# Side-chain replacements in a minibinder for a *Nakamurella alba* protein

The binder covered a helical surface and neighbouring loops of a helicase-associated domain-containing protein from *Nakamurella alba*, where charged, polar and hydrophobic side chains lay close together. Every structure here was computed, and every verdict on binding came from a prediction rather than a measurement.

Target sequence, possibly a single domain: MVKGEQTLDGDDARWSLHLEAVAEHVARTGRLPSMAKGVDPQERSLGYWINNQRRAHSIGLLHPHRVRRLNAAVPIWYDRFMHRGPRARG

Starting minibinder, 64 residues: SREEDIRQLENFLRTTRRLIRILGRQIRDNPGMSREEIRARVERFIRVEAAAFRRIVEDILAGQ

In silico complex, binder last:
Amino acid sequence: MVKGEQTLDGDDARWSLHLEAVAEHVARTGRLPSMAKGVDPQERSLGYWINNQRRAHSIGLLHPHRVRRLNAAVPIWYDRFMHRGPRARG
Amino acid sequence: SREEDIRQLENFLRTTRRLIRILGRQIRDNPGMSREEIRARVERFIRVEAAAFRRIVEDILAGQ
């Protein structure tokens, strides 16, 4: 298979590295990585990544295997009430 | 900063494009999918993504 288009297995390898980094961040801080202005660029990148997983899940496009891995490694990953403030809505 | 706001919007829209590609692939991989099911999936995508986009814009305007 040509690597130009990601297969499930290849995409899973890169995806798994992001999952591990997010899990490590949560273990250290007790919170999901933030994408807010002014945070460390590496943390902000992880914040974008986890937010993208949440978006995909909300529209039914996140593969069930990945939902299971997120639930296991980062149990707080999908909580619509977490740190949204008064203007958070979906 | 405005630059950070632009990056946030760019990341959001880039991810929207990827999700459109995934949706399109699901439709292509299931040629028996009815027109009604295709419409339902597209309409859900539009509804959920519009709400997510509004939230990002509201956060930017609130200085978040």

The binder's first helix ran from target K37 and R44, past Y48, N52 and R55, to I59 and L61, with its second helix alongside. Each design was made from, and compared with, the best one so far, called the parent. Replacements were carried forward only when the design improved on it.

## E4→D, A51→I and R55→Q

Binder E4 lay against target K37 and formed a salt bridge with target R44. In the second helix, A51 had no stable contact, and binder R55 met the like-charged target R84. What these replacements did to predicted binding was leave it about as it was. The binder shifted, with D4 and I51 making no lasting contact and Q55 grazing target M35 and N51. Relief of repulsion may have offset the lost salt bridge.

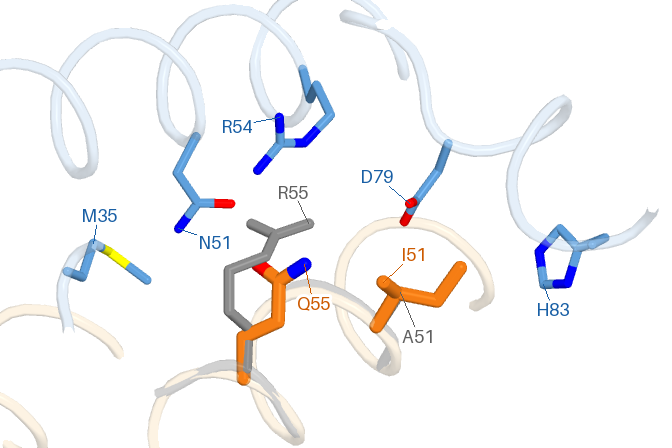
R55→Q and A51→I near target M35, N51 and R54, with the old binder overlaid on the new pose (old side chains gray, new ones orange, target residues blue). Dashes in these pictures mark polar contacts in a single prediction; the text goes by what most predictions agree on, which may be fewer bonds.

## Q8→R

Binder Q8, in the first helix, rested on target Y48. With Q8→R, affinity was expected to stay roughly level. Arginine rested on the same ring, suggesting that either long side chain could supply this packing.

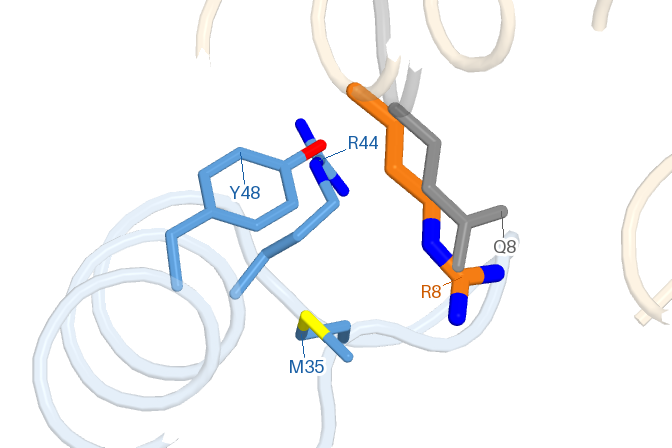
Q8→R beside target M35, R44 and Y48.

## D5→K, N11→Y and F45→D

Binder D5 paired with target K37, N11 lay on target Y48, and F45 touched target I59. Upon these replacements, the complex was predicted to form less readily. No reliable pose emerged. Lysine facing lysine, a bulky ring at position 11 and a charge beside hydrophobic I59 were all plausible causes.

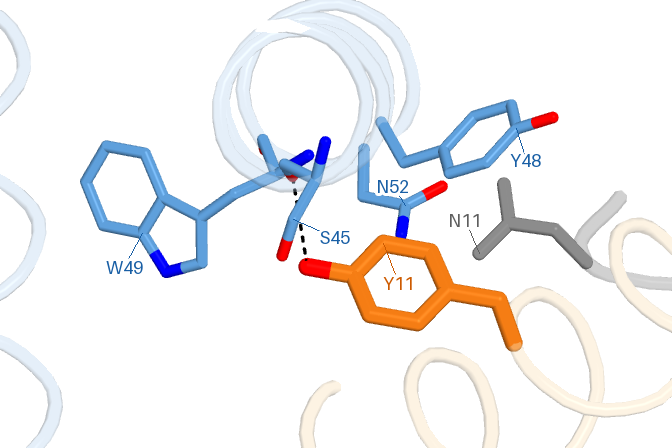
N11→Y among target S45, Y48, W49 and N52.

## F12→L, F45→Y and V48→I

Binder F12 held target R55 through packing and a backbone hydrogen bond, while F45 and V48 met target I59. Following these replacements, the modelled binder bound more weakly. Its placement became uncertain. Although each change was conservative, together they may have disturbed a close fit.

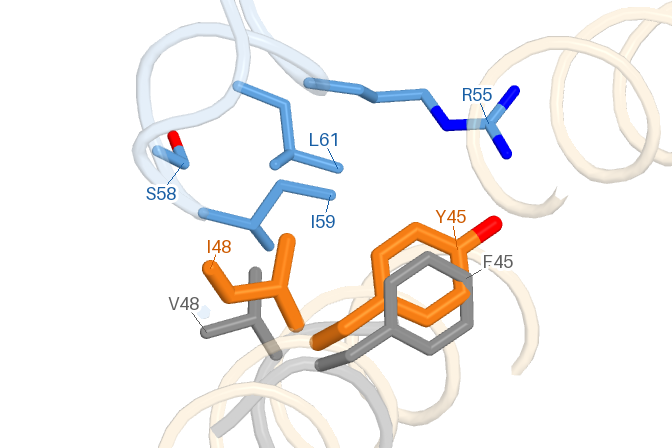
V48→I and F45→Y, overlaid on the parent's pose, near target R55, S58, I59 and L61.

## L23→Y

Binder L23, late in the first helix, contacted target L61. Our model estimated that L23→Y diminished binding. It gave no dependable arrangement, but a larger ring with a polar tip may have fitted poorly where two leucines had met.

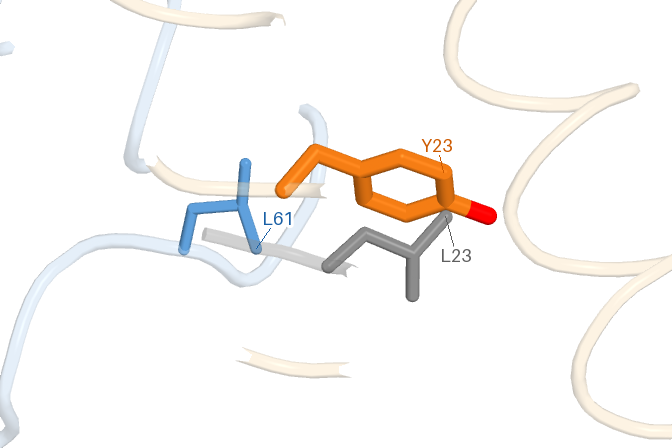
L23→Y beside target L61.

## D5→Y, L23→W and Q26→M

Binder D5 formed a salt bridge with target K37, while L23 touched target L61 and Q26 only brushed it. The combination appeared detrimental to predicted binding. The pose was unresolved. Both designs with an aromatic residue at position 23 had now fared worse, although losing the charge at D5 could also have mattered.

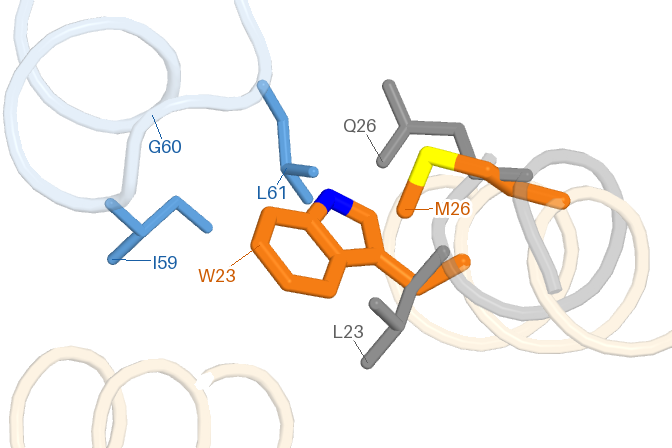
L23→W and Q26→M, overlaid on the parent's pose, near target I59, G60 and L61.

## S1→N, R44→I and R55→K

The binder's terminal S1 grazed target K37, its R44 lay against target I59, and its R55 adjoined target R84. The computed effect of these replacements was to leave binding much as it was. N1 and I44 kept the old contacts, whereas K55 had no regular partner. Isoleucine presumably stood in for arginine's hydrocarbon stem.

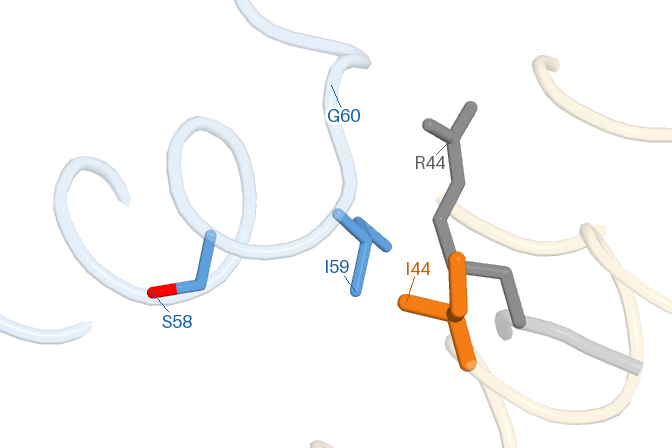
Binder R44→I beside target S58, I59 and G60.

## R7→E

Binder R7, in the first helix, sat close to another positive charge, target R44. With R7→E, affinity was predicted to increase greatly. E7 formed a salt bridge with that arginine, and also packed against and hydrogen-bonded to target Y48. Turning repulsion into attraction probably explained the gain. This design became the parent.

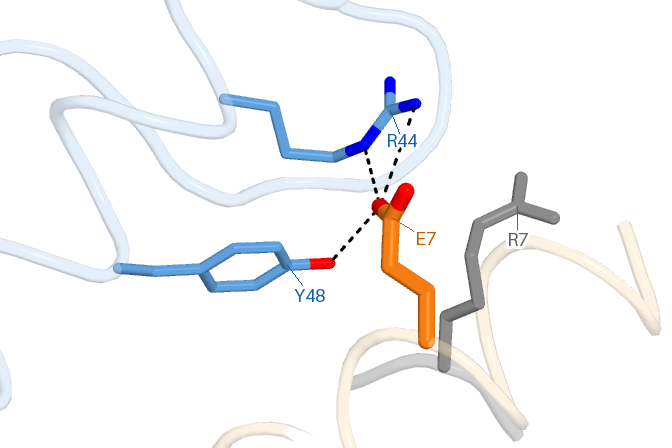
R7→E beside target R44 and Y48.

## E4→D, L19→V and E49→D

In the new parent, E4 touched target K37, paired with target R44 and hydrogen-bonded to the backbone of target G38. Binder L19 nestled among target A56, I59 and L61, and E49 paired with target R55. Upon these replacements, the modelled complex formed far less readily. No trustworthy pose remained, but all three side chains were shorter and may have fallen short of their partners.

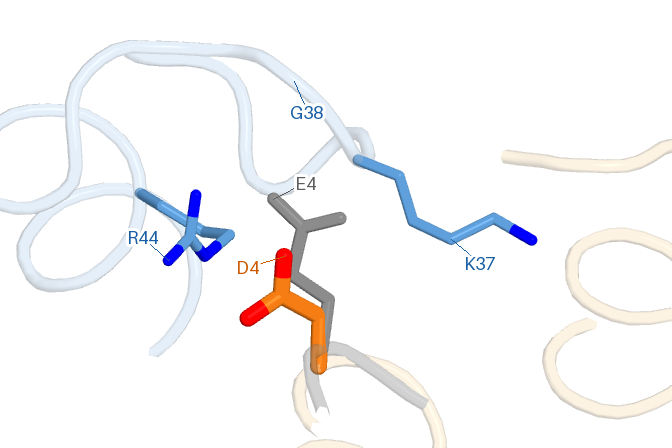
E4→D, overlaid on the parent's pose, near target K37, G38 and R44.

## D29→L

Binder D29, at the end of the first helix, only skimmed target Q6. Following D29→L, the binder was expected to bind more weakly. Leucine made no persistent contact, and so small a difference did not explain the result.

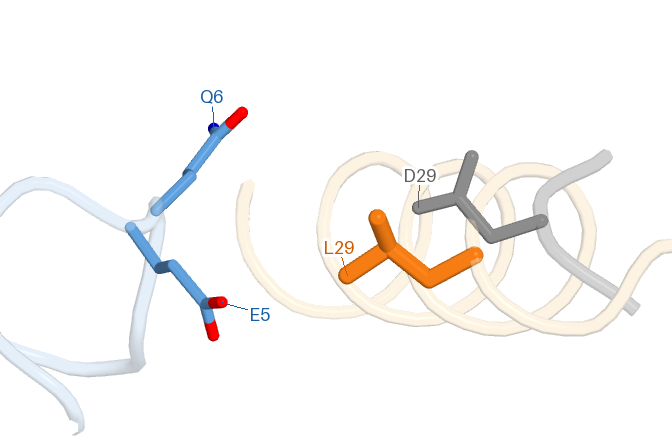
D29→L near target E5 and Q6.

## E4→K, Q8→Y and R25→H

Binder E4 engaged target K37, G38 and R44, Q8 lay on target Y48, and R25 hydrogen-bonded to the backbone of target E5. Our model estimated that these replacements sharply diminished binding. The binder could not be placed reliably. Lysine facing a positive patch was a likely cause, though it was not tested alone.

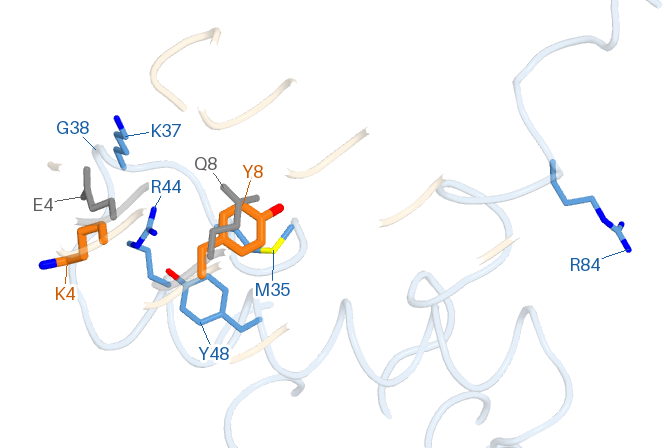
E4→K and Q8→Y near target K37, G38, R44 and Y48.

## L19→I, L23→V and R28→P

Binder L19 contacted target A56, I59 and L61, L23 also met L61, and R28 had no stable partner. This set appeared highly detrimental to computed binding. The docking was uncertain. Beta-branched side chains may have packed less well than leucine, and proline may have distorted the first helix.

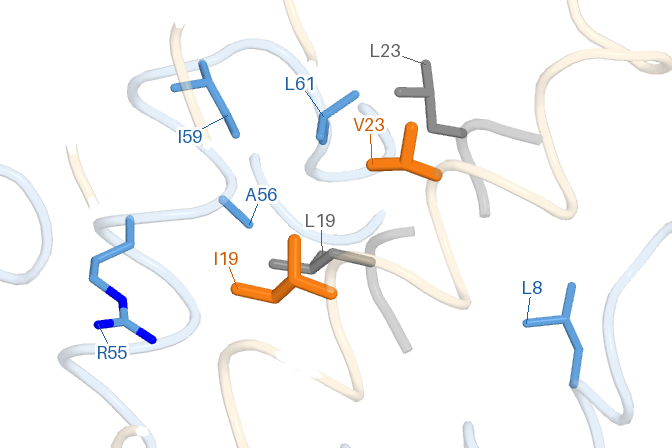
L19→I and L23→V near target A56, I59 and L61.

## R55→L

In this parent, binder R55 made no sustained contact with the target. What R55→L did to predicted binding was leave it essentially unchanged. Leucine likewise found no partner, probably explaining the tolerance. Elsewhere, target I59 gained contact with binder E49 and lost it with L19.

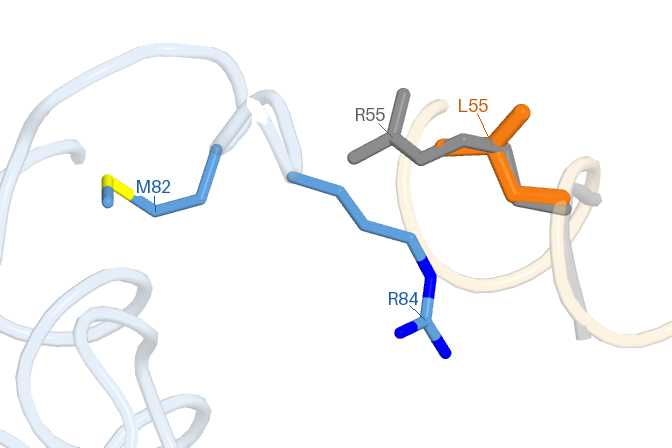
Binder R55→L near target M82 and R84.

## E4→D, N11→D and F45→Y

Binder E4 reached target K37, G38 and R44, N11 lay on target Y48 and hydrogen-bonded to target N52, and F45 covered target I59 and L61. With these replacements, affinity was expected to fall steeply. D4 kept its salt bridge but lost K37 and G38, Y45 lost L61, and D11 retained both partners. Binder L19 newly touched target R55. The lost contacts may have contributed, but no replacement could be singled out.

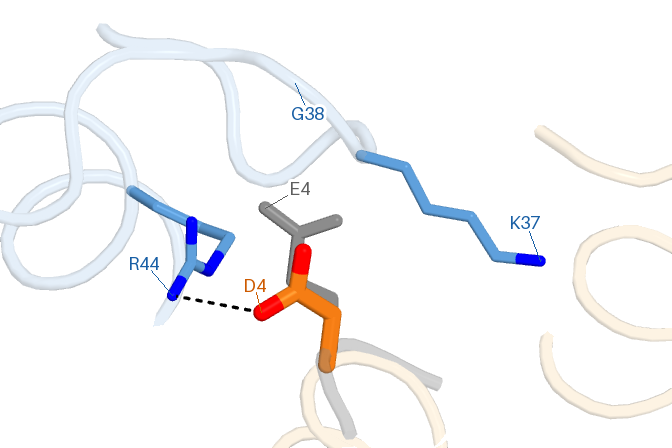
E4→D beside target K37, G38 and R44.

## R25→E

Binder R25 donated a hydrogen bond to the backbone of target E5. Upon R25→E, the complex was predicted to form about as readily. E25 merely brushed target G4, suggesting that this peripheral bond was dispensable.

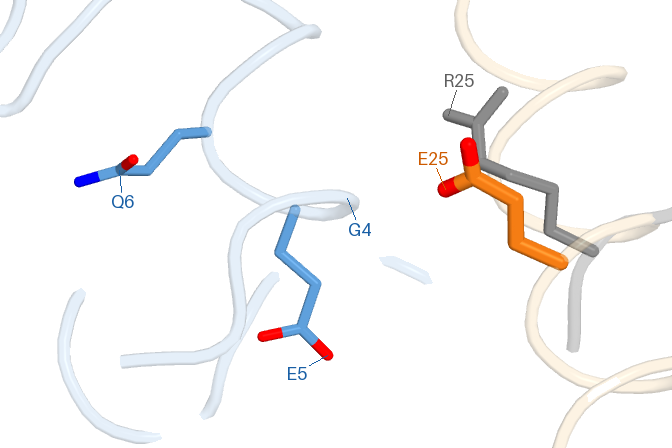
R25→E near target G4, E5 and Q6.

## F12→Y

Binder F12 lay against target R55 and made a backbone hydrogen bond to it. Following F12→Y, the modelled binder bound far more weakly. Both interactions survived, so the contacts left the loss unexplained. The added hydroxyl may have been costly to bury.

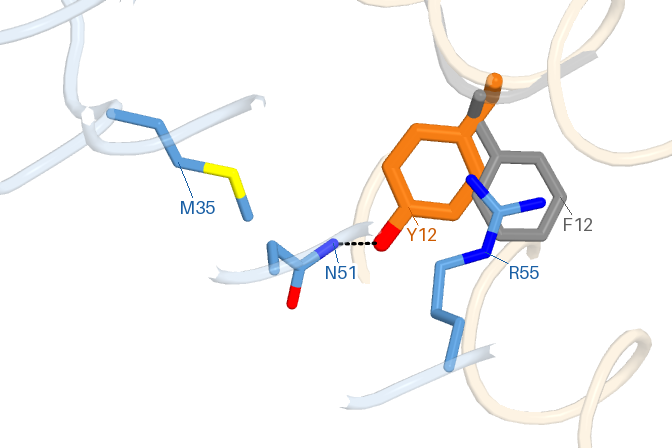
F12→Y among target M35, N51 and R55.

## I20→L, F45→L and R55→E

Binder I20 and R55 had no lasting target contacts, while F45 touched target I59 and L61. Our model estimated that these replacements boosted binding. L20 remained unengaged, L45 kept only I59, and E55 settled against target R84. Binder V48 gained target R55, E49 gained target I59 as L19 lost it, and D59 formed a backbone hydrogen bond with target K37. An acid near R84 plausibly helped, although the contributions could not be separated. All three replacements were kept.

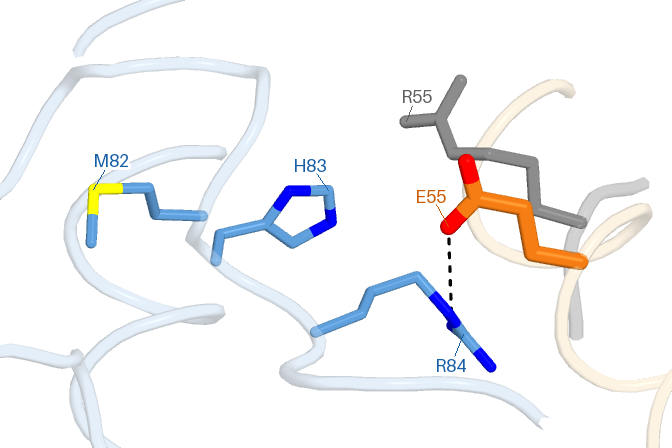
Binder R55→E beside target M82, H83 and R84.

## R7→E, I20→L, F45→L and R55→E together

This last design was the best overall, with a confidently modelled interface and far better predicted binding than the start.

Final sequence: SREEDIEQLENFLRTTRRLLRILGRQIRDNPGMSREEIRARVERLIRVEAAAFREIVEDILAGQ

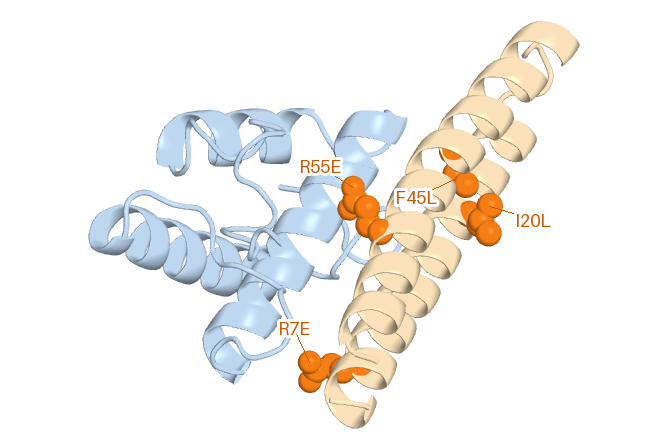
The final complex, with the target pale blue, the binder pale orange and the replaced side chains as orange spheres.

The predictions favored acidic side chains opposite the target's basic ones. The clearest case was binder E7, which joined E4 at target R44. Binder D5 faced target K37, E49 faced target R55, and E55 and D59 faced target R84. In the middle of the site, polar N11, T15 and T16 on the binder hydrogen-bonded to target N52 or R55, and phenylalanine was strongly preferred to tyrosine at position 12. Aliphatic binder residues L19, I22, L45 and V48 covered the hydrophobic patch of target A56, I59 and L61.

Binder positions 8, 25, 44 and 55 tolerated some variety. The predictions argued against arginine at 7, tyrosine at 12 or 23, and leucine at 29. Less certainly, because the replacements came in groups, they also disfavored lysine at 4 or 5, shortening the side chains at 4, 19 and 49 together, and proline in the first helix.